# Reading a minibinder's interface with a bacterial lysozyme

A glutamate on a helix near the start of this bacterial lysozyme brings a negative charge to a site otherwise rich in alanine, glycine and asparagine. The lysozyme was the target for a series of variants of an 87-residue helical minibinder.

Target sequence: MTNNLTIDDAGRAFITHEEGEVLHEYKCAAGVDTIGVGHTQGVFDGEVITESQSQAFLSADLSHFEAAVNRMVTVPLNQHQFNALVSFAFNLGEGALQKSSLLKLINANVKDPAELTAHFTMWDNVNGKPNASILARRNREAALFLSN

Starting binder sequence: MTVKEFKKLMKAIKEEEGTNYRLYRIVKLLLLKAIKELPEGEGKKEVEEIVEELEKKFGDGENDEDELDKSIDEAEEKVIEILKKYE

A model of the two together, with the target as the first chain:
């Protein structure tokens, strides 16, 4: 493995902002008990949690995506870049990152901000159509990736 | 879970806006809920096999939208036939 990073507090805050956080149980579209930042494992009807508990669930749920990003990216990442890619993979699945031209550019050590941004923002579809909200998220992830 | 309930939830899932990855994950949650509610036996095992097949194809993340939509529709039809046996 080339990288061995974990998401930090700022990265979890970024993802929490992008995904939304609900501290009481609700039913998702499948009728399944859901809480926190999209967390479903072990959730019971009427459950209420603290922000700290929600963030602990998120940390556990992110571990798979952290491992995937560390494995897939063959050049050194800084923390901001790592956070951005974990957010991307969490939203779209690690398979989307794995097959992406974005990953190819990163592994080829491409640094051009416009080129990198374009390859984040091409991932803007919801139900087969461009979506302004998802595009805005891709732009925020690109900005995070490019920040110091 | 009844056939009527399953169809209602599947319709709601398909109408919700989200990435292909979100669609796959929500469908998987519904199927896992159906498995939980089915008695031990062939029907439960059949739905488990459907979940395993979907996971192999789509569990890592978004793939072709048309392939995902087709696989979800096929899974829905199979699960409906299984659930009918319990009504």
């Amino acid at each position: 493995m080339t990288n061995n990073l974990t998401i930090d507090d700022a990265g979890r805050a970024f993802i929490t902002h992008e995904e939304g956080e609900v501290l009481h149980e609700y039913k998702c579209a499948a009728g399944v008990d859901t809480i926190g930042v999209g967390h479903t494992q072990g959730v019971f009807d009427g459950e209420v949690i603290t922000e700290s508990q929600s963030q602990a669930f998120l940390s556990a749920d992110l571990s798979h995506f952290e491992a995937a990003v560390n494995r897939m990216v063959t050049v050194p990442l800084n923390q901001h870049q790592f956070n951005a890619l974990v957010s991307f993979a969490f939203n779209l699945g690690e398979g989307a990152l794995q097959k992406s031209s974005l990953l190819k550019l990163i592994n080829a050590n491409v640094k051009d901000p416009a080129e990198l941004t374009a390859h984040f923002t091409m991932w803007d579809n919801v139900n087969g159509k461009p979506n302004a909200s998802i595009l805005a998220r891709r732009n925020r992830e690109a900005a995070l990736f490019l920040s110091n | 879970m009844t056939v009527k309930e399953f169809k209602k939830l599947m319709k709601a899932i398909k109408e919700e806006e989200g990435t292909n990855y979100r669609l796959y994950r929500i469908v998987k949650l519904l199927l896992l809920k159906a498995i939980k509610e089915l008695p031990e036996g062939e029907g439960k095992k059949e739905v488990e096999e459907i979940v395993e097949e979907l996971e192999k194809k789509f569990g890592d993340g978004e793939n072709d939208e048309d392939e995902l939509d087709k696989s979800i529709d096929e899974a829905e039809e199979k699960v409906i036939e299984i659930l009918k046996k319990y009504e």

All structures and outcomes here were computed, by predicting each complex and scoring its interface, and none was measured. Each mutant was made from, and compared with, the parent sequence, meaning the best design up to that point. Swaps were carried forward only where stated. Lysozyme residues are always marked as the target's, and all others belong to the binder.

## Helix 2 and the loop leading into it

The first mutant paired Tyr21Leu with Arg25Leu and scored far below the parent sequence. In helix 2, Tyr21 had rested against target Phe65, Leu92 and Gly93, while Arg25 had only grazed target Gly38. The mutant could not be placed reliably on the target. Losing the broad aromatic ring may have contributed, but the effects of the two swaps could not be separated.

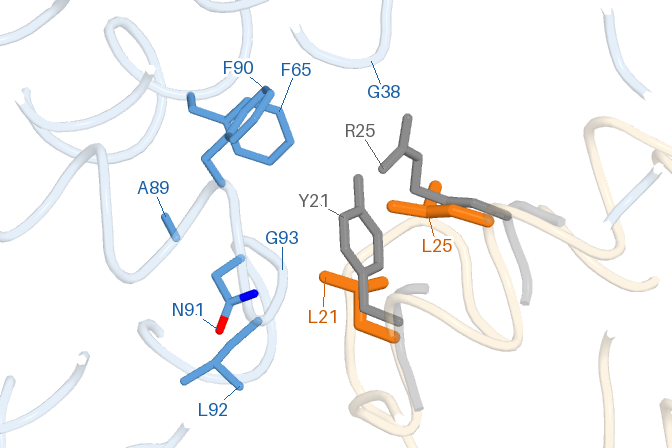
Tyr21Leu and Arg25Leu near target Gly38, Phe65, Leu92 and Gly93, with old side chains in gray, new ones in orange and target residues in blue. Here and below, any dashes link polar atoms that lie close in one sampled model; a bond that most other predictions lack is treated as absent in the text.

Glu16Asn with Glu17Ala left predicted affinity about the same. Glu16 had leaned on target Ala29, and Glu17 had brushed target Val126, Asn127 and Asn131. Neither new loop residue kept a steady contact. Meanwhile, Arg22 gained a salt bridge to target Glu19 and a hydrogen bond to the backbone of target Phe90, though it also approached the like charge of target Arg137. Gains and losses may have balanced.

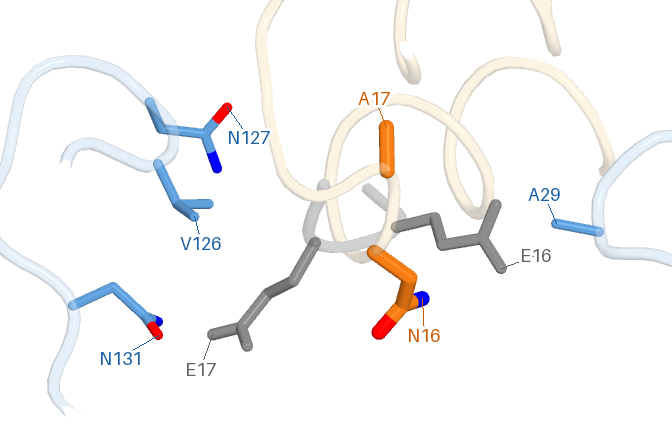
Glu16Asn and Glu17Ala with target Ala29, Val126, Asn127 and Asn131.

Combining Ala12Ile and Thr19Ser gave a much poorer predicted binder. Ala12, in helix 1, had just reached target Ala29. Thr19, in the loop, had hydrogen-bonded to the backbone of target Asn91 and lain against target Leu92. No dependable bound arrangement emerged for the mutant. Serine keeps threonine's hydroxyl but lacks its methyl, so lost packing was one possible cause, and crowding by the isoleucine was another.

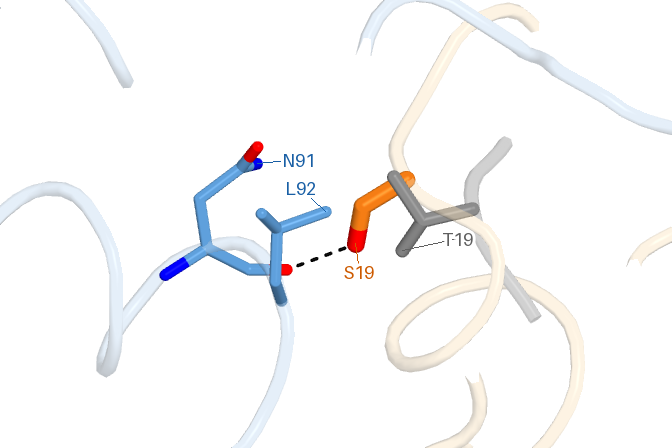
Thr19Ser beside target Asn91 and Leu92.

Ile26Gln, made alone, scored far above the parent sequence. In helix 2, the isoleucine had sat against target Ala29 and Ala30, whereas glutamine formed a hydrogen bond to the backbone of target Ala30. Small side chains leave a loop's backbone accessible, so a polar amide probably suited this spot better than a hydrocarbon did. Lys33 lost its hydrogen bond to the backbone of target Gly31. Gln26 was carried forward.

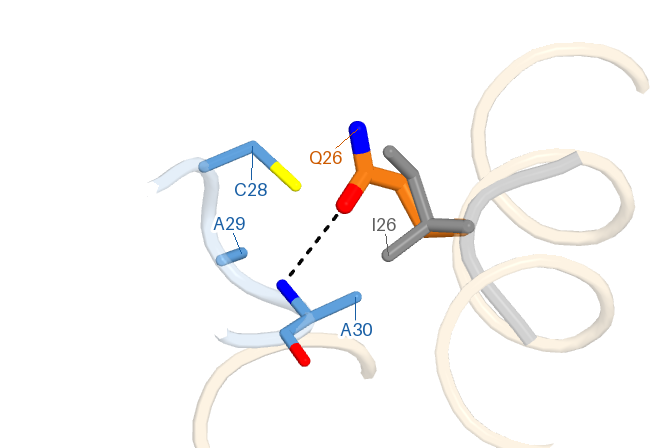
Ile26Gln next to target Cys28, Ala29 and Ala30.

## The target surface around Gly93 and Gly95

With Asp60His, the score was essentially unchanged. Both the old and the new loop residue bonded through their backbone to the backbone of target Glu94 and Gly95, an interaction that needs no particular side chain. Histidine traded aspartate's packing against those residues for a further hydrogen bond to target Glu94, and Tyr21 lost touch with target Phe65.

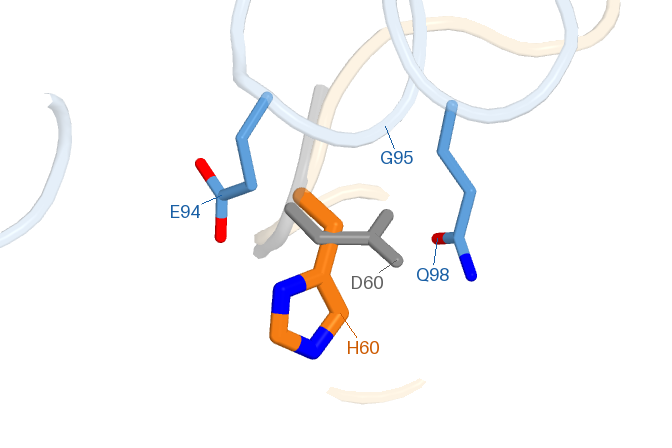
Asp60His with target Glu94, Gly95 and Gln98.

The mutant carrying Glu17His and Tyr21Val was expected to be a far weaker binder. Glu17 had lain against target Val126, and Tyr21 had covered target Phe65, Leu92 and Gly93. The mutant's placement was too uncertain for new contacts to be read. Once again a smaller aliphatic residue had replaced the tyrosine, but the accompanying swap prevented assigning the loss to it.

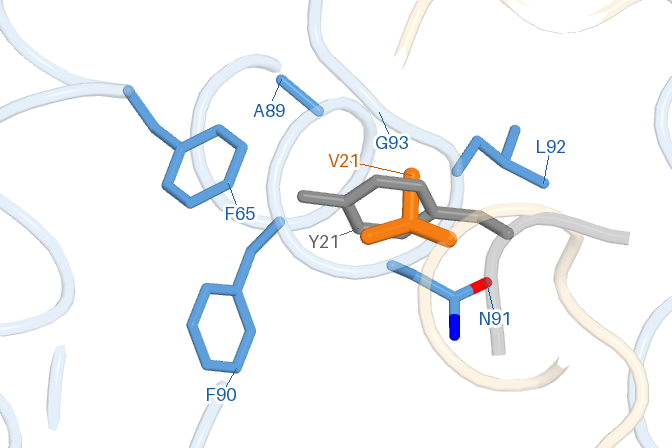
Tyr21Val among target Phe65, Asn91, Leu92 and Gly93.

With Glu62Ser and Glu65Ser together, predicted affinity was higher. Glu62 had contacted target Trp123, while Ser62 settled its loop against target Gly95 and Lys99. In helix 4, Ser65 kept the hydrogen bond to the backbone of target Gly128 but gave up packing with target Asn127. Shorter, uncharged side chains may have fitted more easily, though neither swap was tested alone. The gain came even as Gln26 lost its hydrogen bond to target Ala30. Both serines joined the parent sequence.

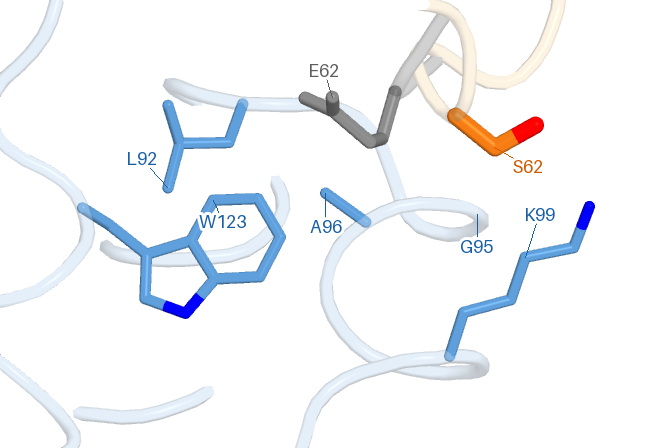
Glu62Ser near target Gly95, Ala96, Lys99 and Trp123.

Lys33Gln plus Gly61Tyr was expected to hurt binding greatly. Lys33 had rested on target Val32, where glutamine found no lasting contact. Gly61 had skimmed target Leu92, Gly93 and Ala96, but tyrosine only brushed target Lys99. Next door, Asp60 lost its backbone bonds to target Glu94 and Gly95 and its packing on the latter, gaining a backbone hydrogen bond to target Lys99. A bulky ring in place of flexible glycine may have displaced this loop, although the lysine's loss could also have mattered.

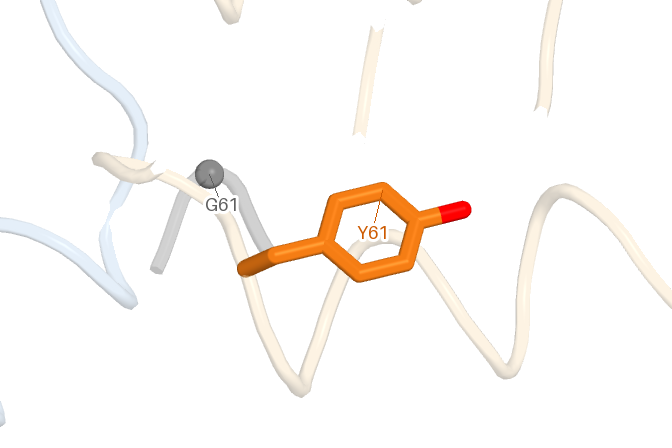
Gly61Tyr, with the old binder laid onto the new pose and no target residue near enough to draw.

## Around the target's Ala29 and Ala30 loop

The helix 1 swaps Ala12Leu and Ile13Arg lowered predicted affinity sharply. Their own contacts hardly changed: position 12 still grazed target Ala29, and position 13 still met target Ala29 and Ala30. Elsewhere, Thr19 reached target Ile134, Asn20 bonded to the backbone of target Asn127, and Arg22 paired with target Glu19. These contacts did not explain the drop, though burying a charge against alanines could have been costly.

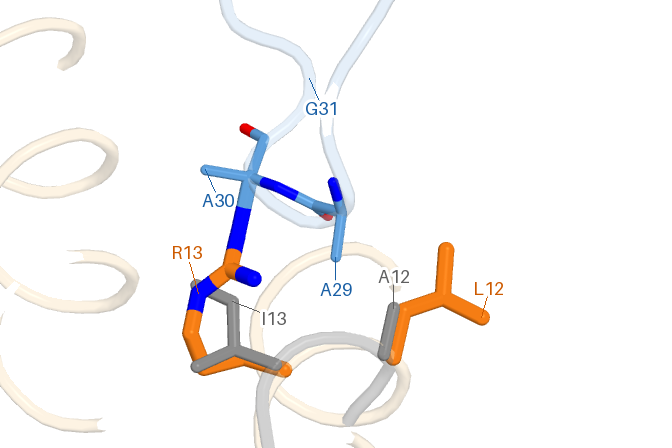
Ala12Leu and Ile13Arg facing target Ala29, Ala30 and Gly31.

On its own, Thr19Tyr produced a far poorer predicted binder. Threonine had combined a hydrogen bond to the backbone of target Asn91 with packing against target Leu92, and with tyrosine there was no trustworthy model of the complex. Tyrosine also has a hydroxyl, but holds it much farther from the main chain. Taken with the earlier serine mutant, this suggested a position suited to threonine's particular size and shape.

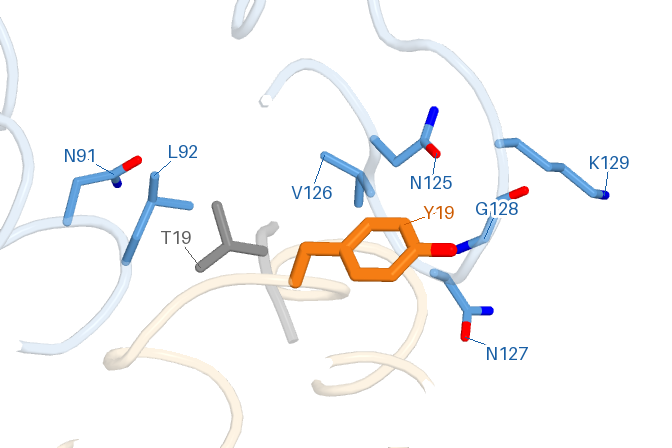
Thr19Tyr with target Asn91, Leu92 and the target stretch from Asn125 to Lys129.

Leu9Val scored far below the parent sequence. Valine touched target Ala30 as leucine had, and Gln26 and Lys33 even regained their hydrogen bonds to the backbone of target Ala30 and Gly31, respectively. The contacts alone therefore gave no reason for the loss. Valine is shorter and branches at its beta carbon, next to the main chain, so it may have filled the space less well or suited helix 1 poorly.

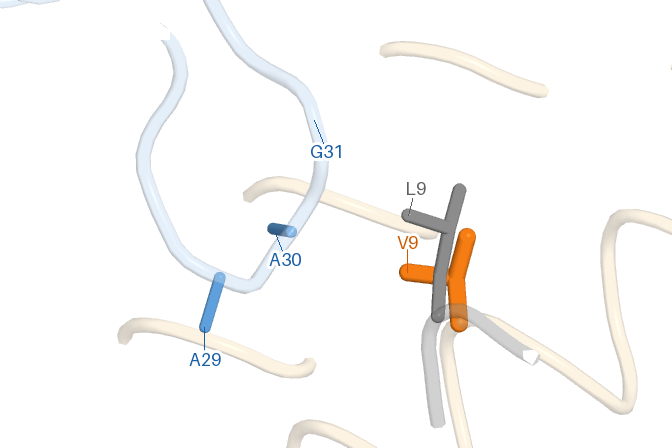
Leu9Val beside target Ala29, Ala30 and Gly31.

When Ile13Phe was combined with Gly18Val, predicted affinity was much lower. Phenylalanine kept isoleucine's contacts with target Ala29 and Ala30. Gly18 had lightly touched target Val126 and Asn127, and valine brushed only the former. Glu17 gained a hydrogen bond to target Asn131, Thr19 met target Ile134, and Arg22 formed a salt bridge with target Glu19. Nothing in these changes accounted for the result, although both mutants with a larger residue at position 13 had now fared badly.

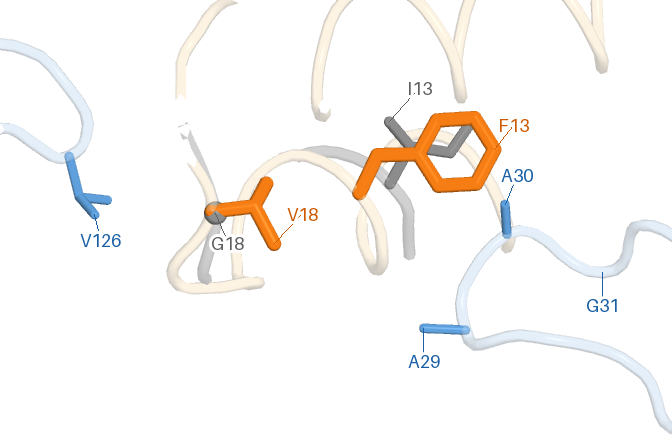
Ile13Phe and Gly18Val with target Ala29, Ala30, Gly31 and Val126.

The single swap Leu9Thr was expected to weaken binding. Contact with target Ala30 persisted, Gln26 and Lys33 recovered their bonds to the target backbone, and Gln26 also pressed against target Cys28. Threonine is polar but shares valine's short, beta-branched shape, which pointed to shape as their common drawback.

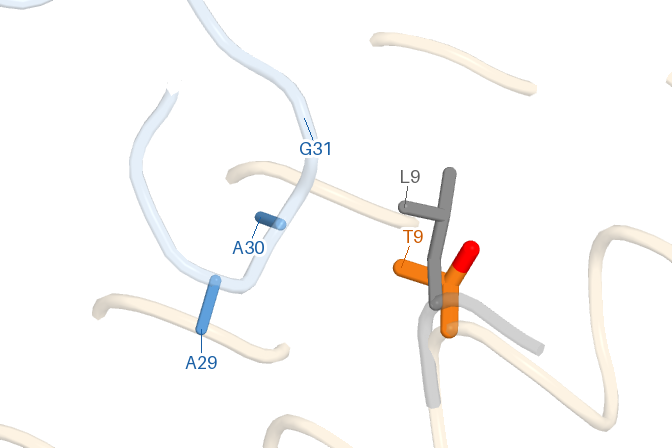
Leu9Thr alongside target Ala29, Ala30 and Gly31.

Gln26Phe made a much poorer predicted binder. In this parent sequence, glutamine had only skimmed target Cys28, Ala29 and Ala30, whereas phenylalanine pressed against target Ala29. Closer contact thus brought no benefit. Since isoleucine had also scored far below glutamine here, a bulky nonpolar group probably suited the exposed backbone of this target loop poorly.

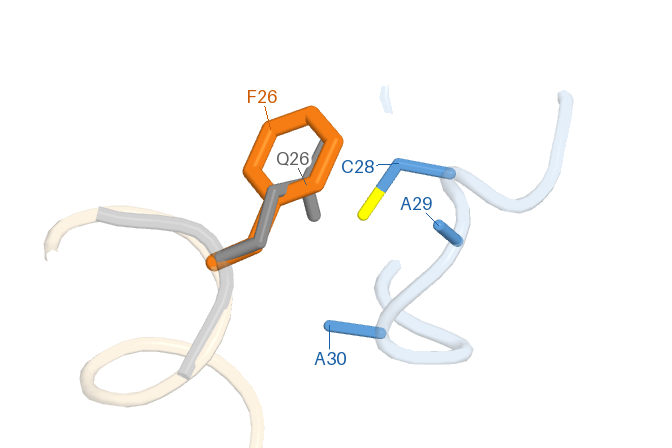
Gln26Phe next to target Cys28, Ala29 and Ala30.

Leu9Val, this time with Glu17Gln, scored below the parent sequence. Val9 kept the contact with target Ala30, and the hydrogen bonds from Gln26 and Lys33 to the target backbone returned. Gln17 lay against target Val126, where Glu17 had only skimmed target Val126 and Asn131. The loss was smaller than with Leu9Val alone, so the glutamine may have partly compensated.

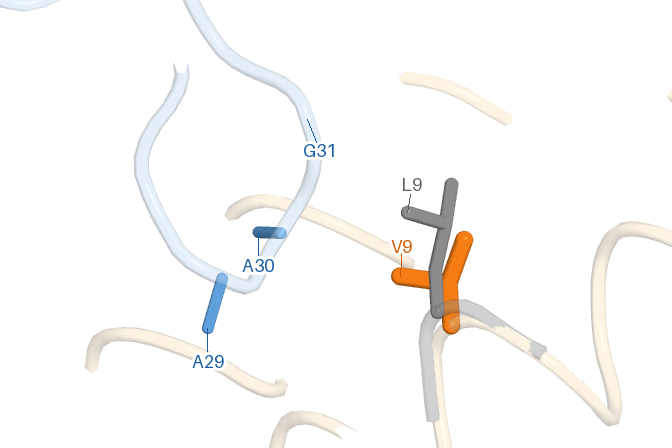
Leu9Val with target Ala29, Ala30 and Gly31.

## The binder's loops and their neighboring helices

Gly18His and Tyr21Val together scored about level with the parent sequence. Where glycine had merely grazed target Val126 and Asn127, His18 formed a backbone-to-backbone hydrogen bond with the latter. Val21 kept the tyrosine's contacts with target Leu92 and Gly93 but fell short of target Phe65. Nearby, Glu16 gained packing on target Ala29 and a backbone hydrogen bond to target Asn127, and Glu17 bonded to target Asn131. A better-seated loop may have offset the missing ring, so the tyrosine appeared replaceable in some contexts.

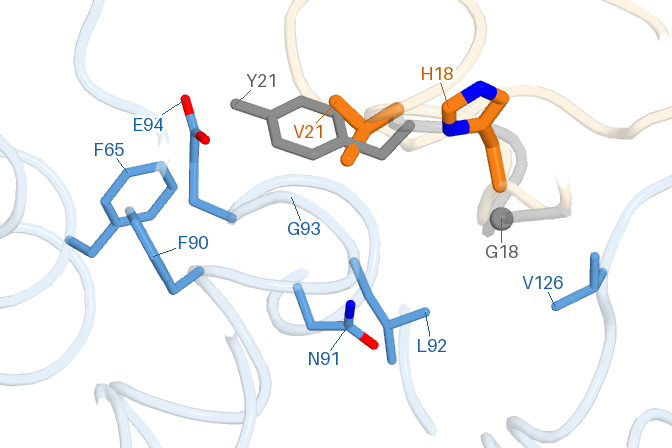
Gly18His and Tyr21Val with target Phe65, Leu92, Gly93 and Val126.

The mutant with Leu9His and Gly18Leu was expected to be a stronger binder. Histidine preserved leucine's packing on target Ala30 and added a hydrogen bond to the backbone of target Ala29. Leu18 touched target Val126 and Asn127 as lightly as glycine had. Ala12 and Glu16 also closed onto target Ala29, and Glu17 gained a hydrogen bond to target Asn131. A ring able both to pack and to bond plausibly suited the target's alanine loop, but the gain could be credited only to the pair. Both swaps were carried forward.

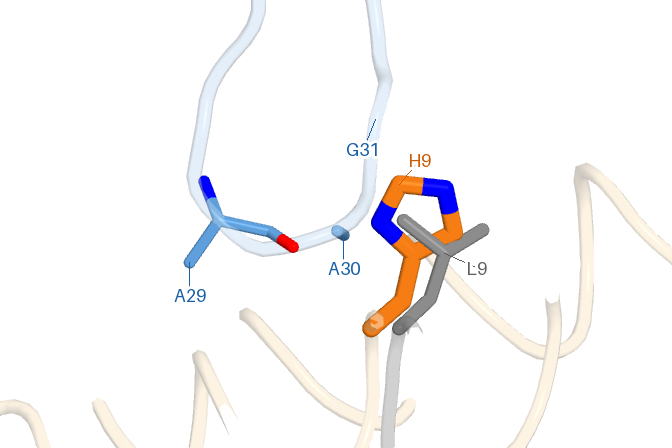
Leu9His facing target Ala29, Ala30 and Gly31.

Glu16Leu with Arg22Lys made little difference to predicted affinity. Leucine leaned on target Ala29 just as glutamate had. In helix 2, lysine kept arginine's salt bridge to target Glu19 and exchanged the hydrogen bond to the backbone of target Phe90 for packing against target Asn91. It also avoided the close approach to target Arg137, so relief from repulsion may have helped balance the lost bond.

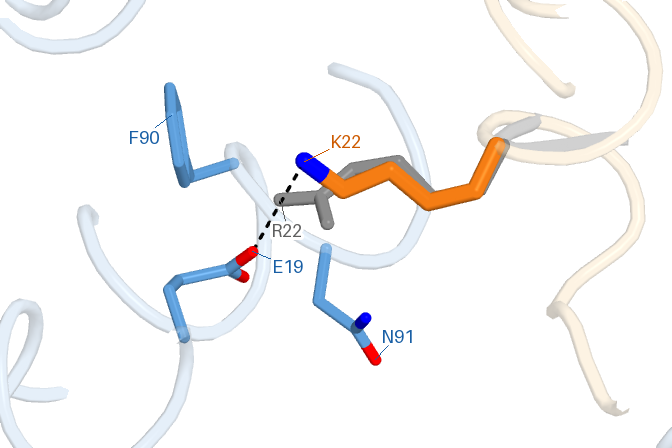
Arg22Lys near target Glu19, Phe90 and Asn91.

Lys14Tyr plus Asp60Gly was expected neither to help nor to hurt. Position 14, in helix 1, only brushed target Asn127 with either side chain. Gly60 lost aspartate's packing on target Gly95, but kept the main-chain hydrogen bonds with target Glu94 and Gly95 and extended them to target Ala96. Asn63 came to rest on target Trp123, while Ser62 lost its contacts with target Gly95 and Lys99. Position 60 again seemed to contribute mainly through its backbone.

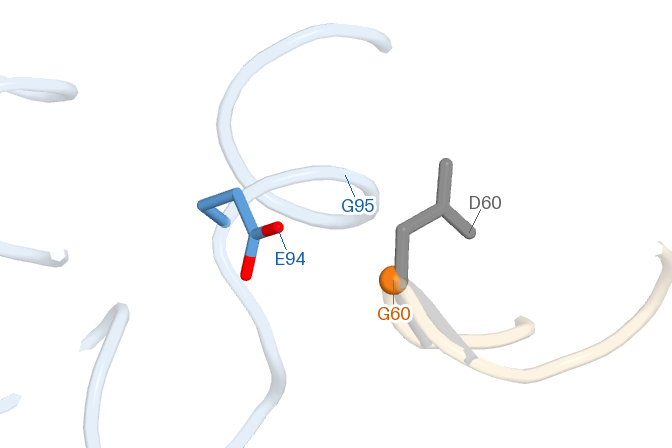
Asp60Gly beside target Glu94 and Gly95.

## The interface as a whole

The best design of the series carried Leu9His, Gly18Leu, Ile26Gln, Glu62Ser and Glu65Ser. It scored far above the starting binder, and its interface was predicted with confidence.

Final binder sequence: MTVKEFKKHMKAIKEEELTNYRLYRQVKLLLLKAIKELPEGEGKKEVEEIVEELEKKFGDGSNDSDELDKSIDEAEEKVIEILKKYE

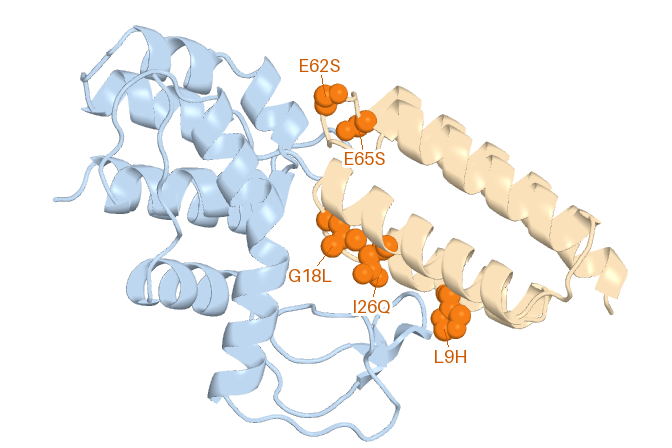
The whole final complex, with the target in pale blue, the binder in pale orange and the side chains that differ from the start as orange spheres.

At the target's Ala29 and Ala30 loop, the predictions favored a mix of packing and polar groups able to reach the backbone. Glutamine at position 26 gave the clearest single gain, scoring far above both isoleucine and phenylalanine. Position 9 did best with histidine, introduced alongside Leu18, and poorly with short, beta-branched valine or threonine. Ala12, Ile13, Leu29, Leu30 and Lys33 supplied the surrounding packing, and mutants that enlarged position 12 or 13 all scored much lower, though each carried two swaps.

Near target Asn91 and Leu92, the models favored threonine at position 19, with its hydroxyl and methyl held close to the main chain, and strongly disfavored tyrosine there. Tyrosine was the safer choice at position 21, although valine was tolerated alongside His18. Either arginine or lysine at position 22 could pair with target Glu19, and position 16 accepted quite varied side chains.

Along the target surface from Glu94 to Lys99, the predictions favored a loop lying close enough for position 60 to bond through its backbone, whichever of the tested residues it held. The best design kept glycine at position 61 and had small, uncharged serines at position 62 and, facing target Gly128, at position 65. The evidence here came from paired swaps, but it pointed toward compact side chains and away from long acidic ones or a bulky ring at position 61.